# Substitutions in a minibinder against a DUF4160 domain-containing protein

The target is a DUF4160 domain-containing protein from Cyanobacteriota.

Target sequence: MVTVFKLGGVLYLIYTRDHHPPHVHVKPSPVKPEWELRIYLGQRKDGSKDRYGKSFGDTEILAGKLKASKIQEYVELLAQHIEQAWEVWTSIYGDTP

Starting binder sequence: SLAAKVAEHRRMMNLVREWFLEKMQENPGDLKKQLKYKDQAIESFGEMVAKQQDDPETIAGLVAVMKAELEALFAEFNNQ

Folding the sequences together gives this model.
Amino acid sequence: MVTVFKLGGVLYLIYTRDHHPPHVHVKPSPVKPEWELRIYLGQRKDGSKDRYGKSFGDTEILAGKLKASKIQEYVELLAQHIEQAWEVWTSIYGDTP
Amino acid sequence: SLAAKVAEHRRMMNLVREWFLEKMQENPGDLKKQLKYKDQAIESFGEMVAKQQDDPETIAGLVAVMKAELEALFAEFNNQ
Repeated sequence: MVTVFKLGGVLYLIYTRDHHPPHVHVKPSPVKPEWELRIYLGQRKDGSKDRYGKSFGDTEILAGKLKASKIQEYVELLAQHIEQAWEVWTSIYGDTP
Repeated sequence: SLAAKVAEHRRMMNLVREWFLEKMQENPGDLKKQLKYKDQAIESFGEMVAKQQDDPETIAGLVAVMKAELEALFAEFNNQ
């Protein structure tokens, strides 16, 4: 896995053996996280709906519970690092819109 | 590349090591919690590596390195 960034103890990661559509994992800890969130990236150019039907900011809760306001906060923080996320994603999986 | 893979494993180990040291510092003298956190860290590291490696021997080797490092830190923190 590759860390995109860490802020306020929250990790934004891309796993090196994962799947499309392009996405980032968000969790509060590398060890036994209480929750885990997947945030989809959409298309690289503008975050619009990709060929898999996902847009930037579409989410999936993989573990635990999260308030909608916290999910939106994590999405907004990822948006500020979106170019880092794409650099990491494409370094692992290649340029796939 | 091989260098990128080595750097990634090192970053993963660093993340787990930093987490474990934080838990040790938050729980001085609480050996039961500290041992639990050590076991959780080893287990979580194994899960992370298994998502990124197919070769069981490579996985076991990386987990063994991580385990040895955390055990040394545990010993150093509590009674070196």

Binding has not been measured, and every structure and effect described here comes from a computational prediction.

## Glu43→Arg + Glu47→Ser

In helix 2 of the binder, Glu43 forms a salt bridge with target Lys32, which Glu47 only grazes. Against the starting design, Glu43→Arg + Glu47→Ser is predicted to lose on binding by a wide margin. The variant cannot be placed reliably on the target. Removing two negative charges and adding a positive one beside a lysine plausibly turns attraction into repulsion.

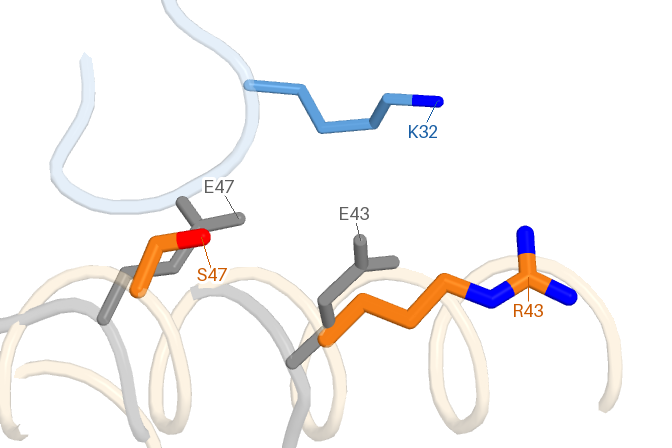
Glu43→Arg + Glu47→Ser near target Lys32, with old side chains in gray, new ones in orange and target residues in blue. Only one of the repeated predictions is pictured each time, with dashes for its possible hydrogen bonds; the description keeps to bonds found in a majority of the models.

## Trp19→Ile

Binder Trp19, in helix 1, hydrogen-bonds to target Ser29 and rests against Pro30 and Val31 in the same target loop. Given Trp19→Ile, the variant is expected to fall far short of the starting design in binding. No dependable bound arrangement emerges, probably because isoleucine, although hydrophobic, offers neither the broad indole ring nor its hydrogen-bond donor.

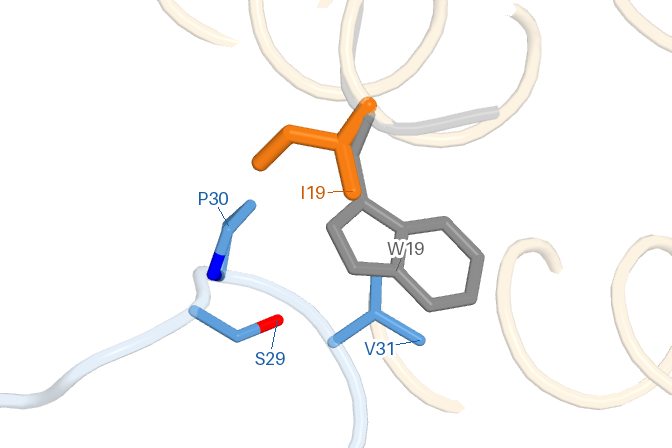
Trp19→Ile, overlaid on the earlier design's pose, with target Ser29, Pro30 and Val31.

## Leu15→Ala + Ser44→Ala

Binder Leu15, in helix 1, contacts target Pro30, while binder Ser44, in helix 2, touches target Val31 and hydrogen-bonds to the backbone of target Lys32. For Leu15→Ala + Ser44→Ala, the model expects binding to fall sharply. The binder's placement becomes uncertain. Lost hydrophobic bulk, the missing hydroxyl or both could be responsible.

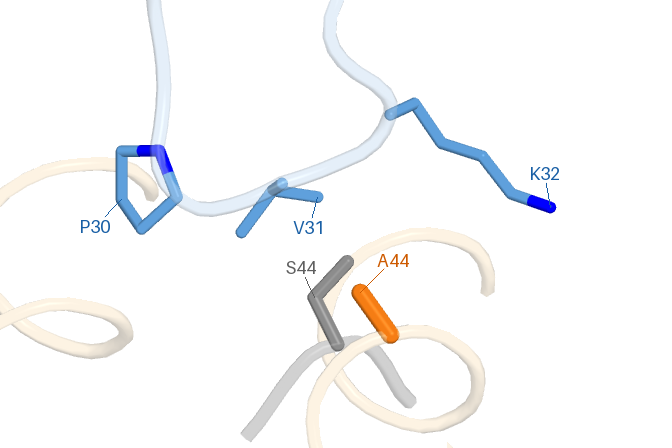
Ser44→Ala beside target Pro30, Val31 and Lys32.

## Asp54→Gly

Asp54, in a binder loop, forms a salt bridge with target Arg17. The Asp54→Gly variant is predicted to show binding on par with the starting design, which is retained. Glycine makes no lasting target contact, suggesting that this bridge contributes little, as is common for charge pairs exposed to water.

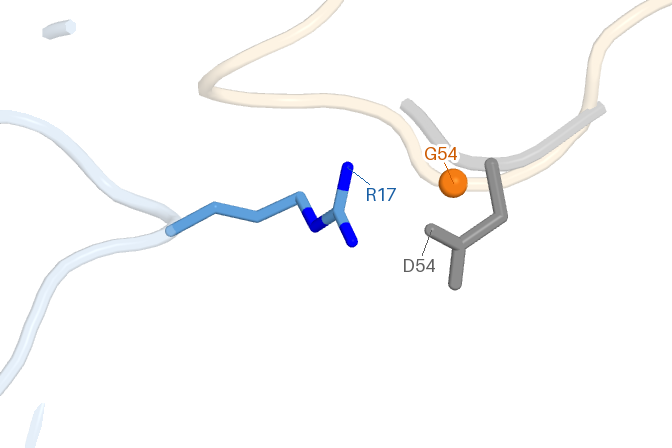
Asp54→Gly near target Arg17.

## Leu15→Tyr + Trp19→Tyr

Binder Leu15 and Trp19 both lie against target Pro30, and the tryptophan also reaches target Ser29 and Val31. The binder bearing Leu15→Tyr + Trp19→Tyr is predicted to engage the target much less tightly than the starting design does. Its contacts cannot be assigned with confidence. Tyrosine may be too bulky or polar at position 15, or a poor geometric match for the indole at position 19.

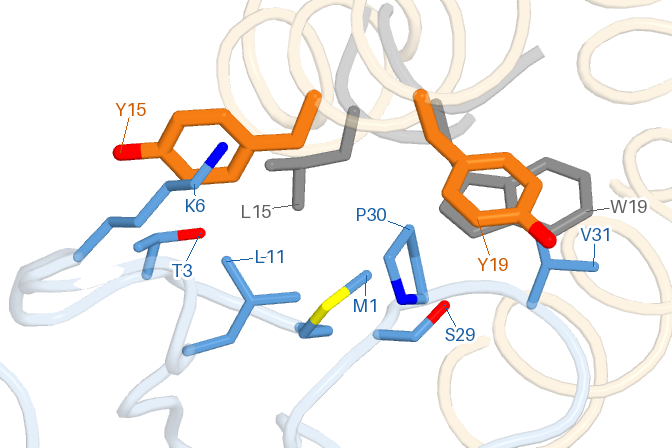
Leu15→Tyr + Trp19→Tyr with target residues including Leu11, Ser29, Pro30 and Val31.

## Gln53→His

Binder loop residue Gln53 makes only glancing contact with target Arg17. Judged against the starting design, Gln53→His confers improved predicted binding and is carried forward.

The histidine lies against target Arg17, where its flat ring may help position the guanidinium group. That arginine now pairs with binder Glu8 instead of Asp54, although it also approaches the like-charged binder Lys5. Binder Met12 gains contact with target Val2, while binder Met48 loses contact with target Met1.

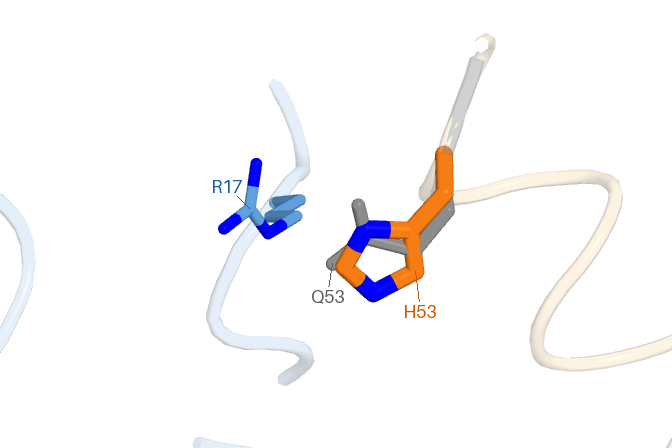
Gln53→His beside target Arg17, with the old binder overlaid on the new pose.

## Glu8→His + Leu15→Arg

Binder Glu8, in helix 1, hydrogen-bonds to target Met1, Val2 and Thr16 and pairs with target Arg17. Binder Leu15 sits among target Val4, Leu11 and Pro30. Against the best design so far, Glu8→His + Leu15→Arg is expected to lose heavily on binding. No trustworthy complex results. Losing the carboxylate and pushing a charge into a nonpolar patch are both plausible causes.

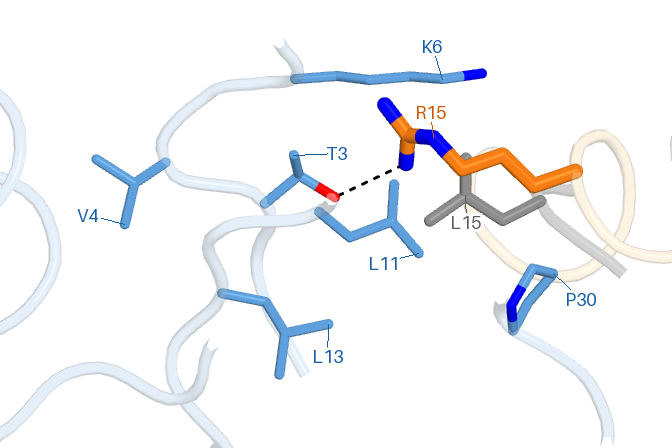
Leu15→Arg with target residues including Val4, Leu11, Leu13 and Pro30.

## Arg11→Asp + His53→Glu

Binder Arg11, in helix 1, skims the target strand at Val2 and Thr3, and binder His53 rests on target Arg17. Given Arg11→Asp + His53→Glu, the variant is expected to roughly equal the best design so far in binding, and it is not kept. Both new side chains touch the target only faintly. Binder Glu8 loses its hydrogen bond to target Thr16, but binder Gln52 gains one and the salt bridge from binder Asp54 returns, so the changes may cancel.

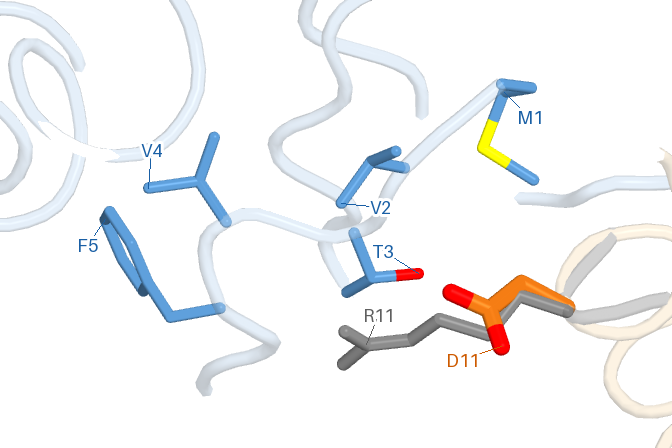
Arg11→Asp beside target residues Met1 through Phe5.

## Ala41→Ile

Binder Ala41, in helix 2, sets its methyl group against target Val31. For Ala41→Ile, the model expects binding to fall steeply. It finds no convincing way to seat the binder, which suggests that a larger, branched side chain crowds the space the valine occupies.

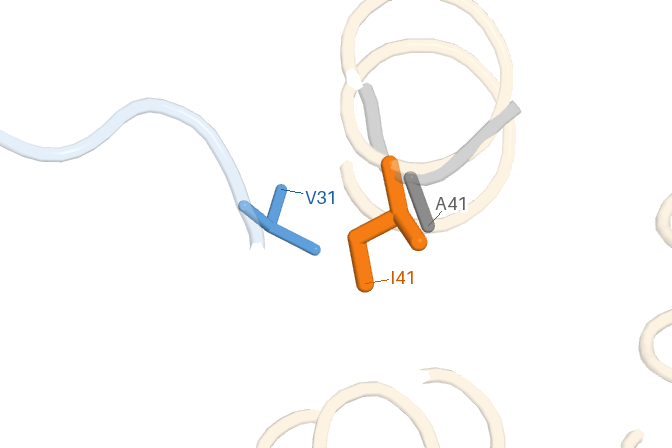
Ala41→Ile, overlaid on the earlier design's pose, with target Val31.

## Leu15→Ile + Ala41→Gly

Binder Leu15 contacts target Val4, Leu11 and Pro30, and binder Ala41 meets target Val31. The Leu15→Ile + Ala41→Gly variant is predicted to show weaker binding than the best design so far. Isoleucine keeps the same partners, but glycine hardly reaches target Val31. Binder Glu8 loses its bonds to target Thr16 and Arg17, while binder Gln52 gains hydrogen bonds to both. The missing methyl may matter, and both new residues favor helices less than those they replace.

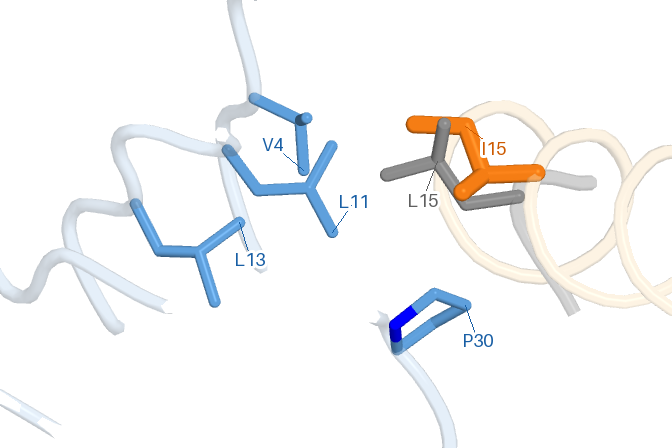
Leu15→Ile among target Val4, Leu11, Leu13 and Pro30.

## Glu8→Tyr + Glu43→Asn

Binder Glu8 and Glu43 form salt bridges with target Arg17 and Lys32, respectively. The binder bearing Glu8→Tyr + Glu43→Asn is modelled as engaging the target less tightly than the best design so far does. Tyrosine lies against target Met1 and Thr16 and keeps a hydrogen bond to the methionine's backbone, whereas asparagine has no stable partner. Losing both charge pairs probably outweighs the bonds regained by binder Gln52 and Asp54.

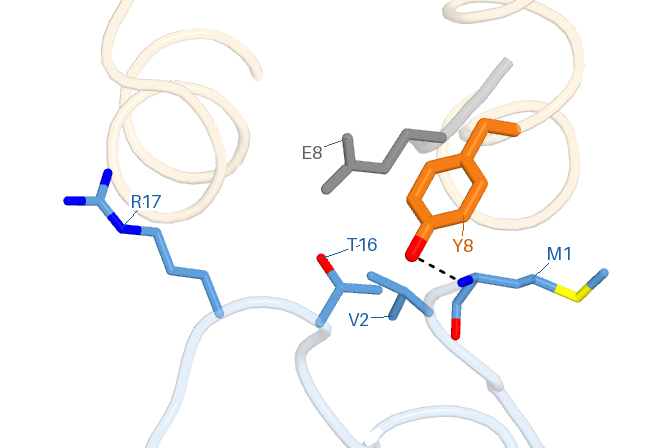
Glu8→Tyr with target Met1, Val2, Thr16 and Arg17.

## Gln40→Ala

Binder Gln40, in helix 2, lies alongside target Lys32. Judged against the best design so far, Gln40→Ala confers diminished predicted binding. Alanine still touches the lysine, so the local contacts do not explain the decline. Farther away, binder Glu8 loses its hydrogen bond to target Thr16 and its close fit with target Met1, and binder Met12 shifts from target Val2 to Met1.

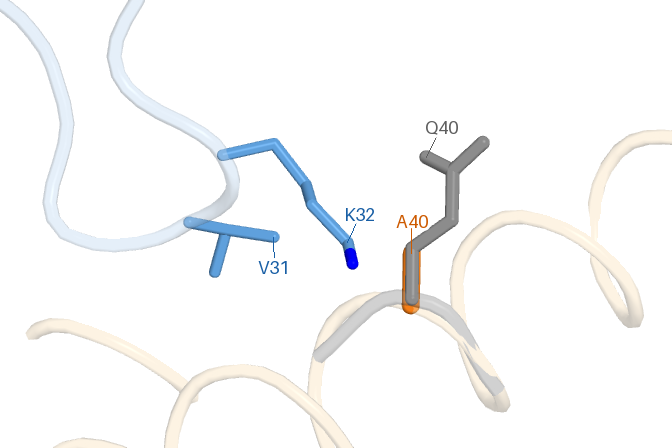
Gln40→Ala beside target Val31 and Lys32.

## Arg11→Ser + Gln40→Ala

Binder Arg11 only brushes target Val2 and Thr3, while binder Gln40 contacts target Lys32. Against the best design so far, Arg11→Ser + Gln40→Ala is predicted to win on binding, and both substitutions are carried forward.

Serine hydrogen-bonds to target Thr3 and alanine maintains the lysine contact, although binder Leu15 loses touch with target Val4. Because Gln40→Ala alone is unfavorable, the gain points to Arg11→Ser. A short hydroxyl side chain seems to fit this strand better than a long, flexible cation.

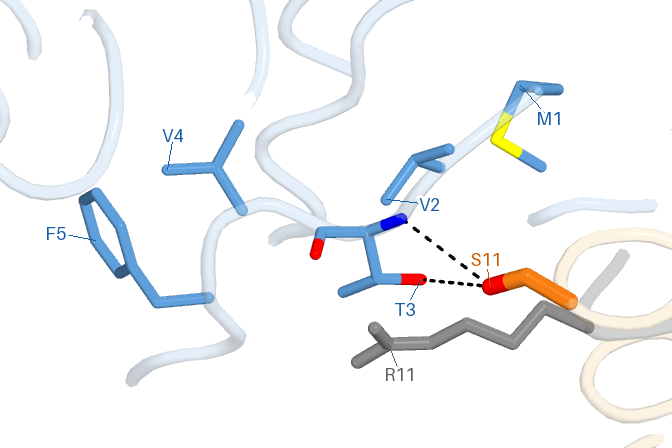
Arg11→Ser beside target residues Met1 through Phe5.

## Glu43→Asp + His53→Asn

Binder Glu43 pairs with target Lys32, and binder His53 leans on target Arg17. Given Glu43→Asp + His53→Asn, the variant is expected to fall short of the best design so far in binding. Both contacts become marginal, and target Arg17 switches its salt bridge from binder Glu8 back to binder Asp54. Aspartate keeps the charge but may lack the reach, and asparagine may offer too little surface to replace the ring.

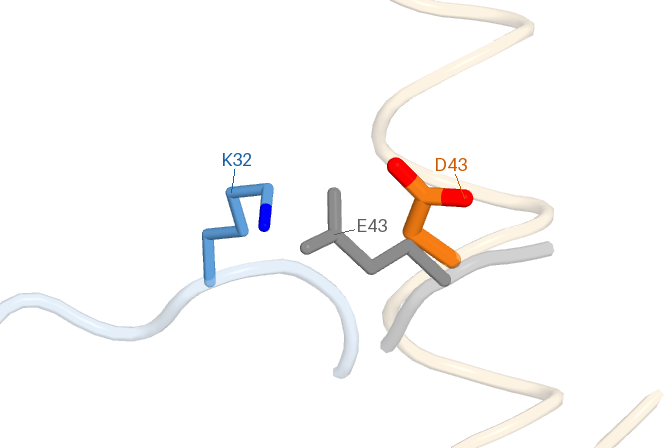
Glu43→Asp near target Lys32.

## Ser11→Glu + Met48→Arg

Binder Ser11 hydrogen-bonds to target Thr3, while binder Met48, in helix 2, scarcely reaches target Lys27 and Pro30. For Ser11→Glu + Met48→Arg, the model expects binding to rise, and both substitutions are kept.

Glutamate hydrogen-bonds to both the side chain and the backbone of target Thr3 and lies along target Met1 and Val2. Arginine settles against target Tyr15, an aromatic partner that suits a guanidinium group. Binder Gln52 gains hydrogen bonds to target Thr16, while binder Leu15 loses contact with target Leu11. The fuller contacts plausibly explain the gain, but neither substitution can be credited alone.

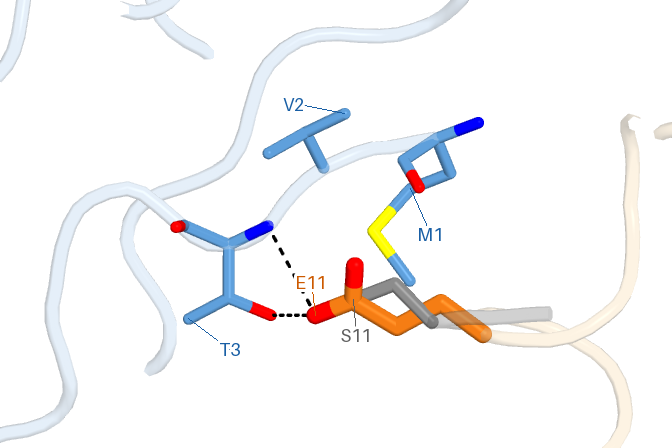
Ser11→Glu with target Met1, Val2 and Thr3.

## Glu8→Thr

Binder Glu8 now lies against target Thr16 and Arg17, with a hydrogen bond to the first and a salt bridge to the second. The Glu8→Thr variant is expected to show far weaker binding than the best design so far. Threonine merely grazes target Met1, and binder Gln52 also loses its hydrogen bonds to target Thr16. A short, neutral side chain apparently cannot sustain this polar network, and a new hydrogen bond from binder Arg48 to target Tyr15 does not compensate.

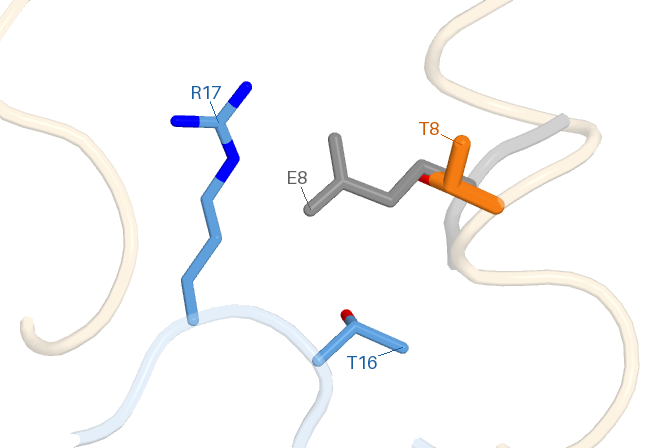
Glu8→Thr near target Thr16 and Arg17.

## Glu8→Phe + Gln52→Leu

Binder Glu8 and Gln52, the latter in helix 2, both hydrogen-bond to target Thr16 and contact target Arg17. The binder bearing Glu8→Phe + Gln52→Leu is predicted to engage the target much less tightly than the best design so far does. Phenylalanine touches both target residues, and leucine meets the arginine and hydrogen-bonds to it through the backbone, but binder His53 loses its contact there. Nonpolar surface seems a poor replacement for the salt bridge and side-chain hydrogen bonds.

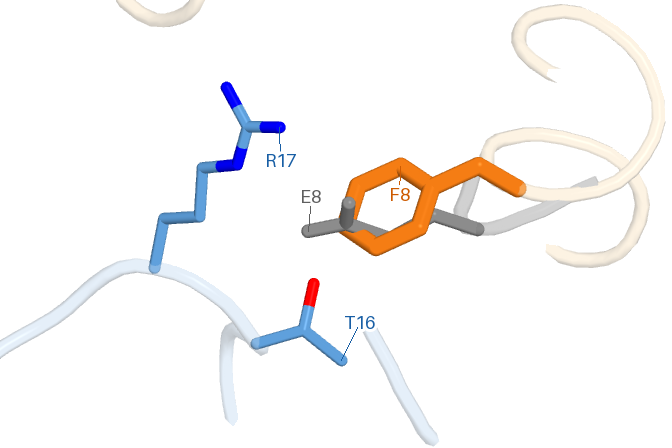
Glu8→Phe near target Thr16 and Arg17.

## Glu11→Arg

Binder Glu11 runs along target Met1 and Val2 and hydrogen-bonds to target Thr3. Judged against the best design so far, Glu11→Arg confers diminished computed binding. Arginine only skims target Val2, and binder Leu15 loses contact with target Met1. The strand probably favors a well-placed hydrogen-bond acceptor, which serine and glutamate supply and an arginine side chain cannot. Negative charge alone seems insufficient, since aspartate makes little contact here.

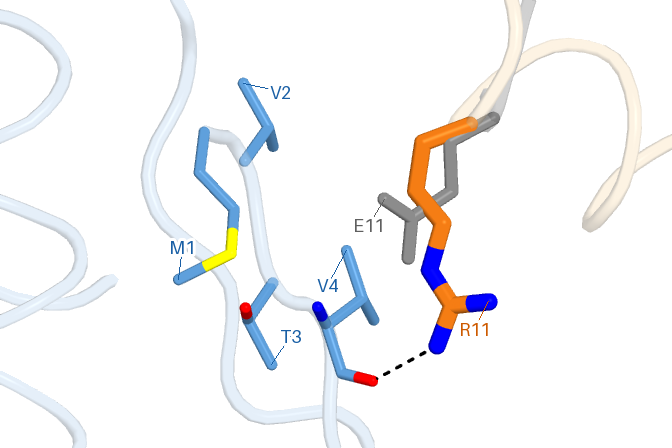
Glu11→Arg beside target residues Met1 through Val4.

## The resulting design and the target's preferences

The best design overall carries Arg11→Glu + Gln40→Ala + Met48→Arg + Gln53→His. It is predicted to bind far better than the starting design, and its interface is modelled with confidence.

Final binder sequence: SLAAKVAEHREMMNLVREWFLEKMQENPGDLKKQLKYKDAAIESFGERVAKQHDDPETIAGLVAVMKAELEALFAEFNNQ

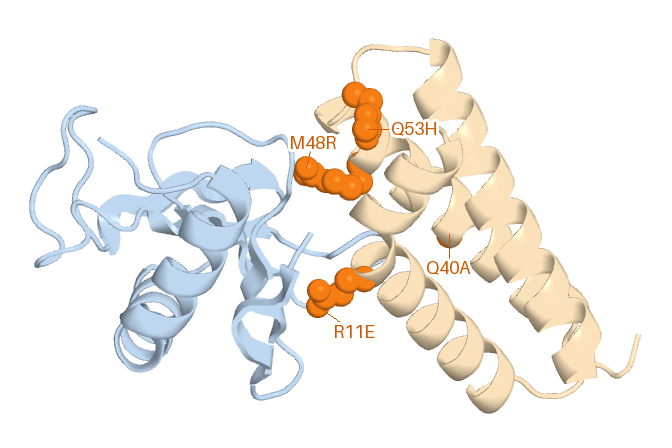
The final complex, with the target in pale blue, the binder in pale orange and side chains that differ from the start as orange spheres.

Around the target loop from Ser29 to Lys32, the predictions favor a close fit: tryptophan at binder position 19, a small alanine at 41 and, on the evidence of paired substitutions, leucine at 15, serine at 44 and a glutamate at 43 long enough to reach the lysine.

At target Thr16 and Arg17, they favor a polar network built on binder Glu8, supported by binder His53 and probably Gln52. Binder position 11 does best with an acceptor that reaches target Thr3, with glutamate favored in combination with binder Arg48 against target Tyr15. Binder Asp54 appears dispensable, and binder Ala40 shows no benefit of its own.

The predictions argue against replacing the binder's indole at 19, adding bulk at 41, or placing a short or nonpolar residue at 8 or arginine at 11. Less directly, they also disfavor positive charge at 43 and very small, aromatic or positively charged side chains at 15.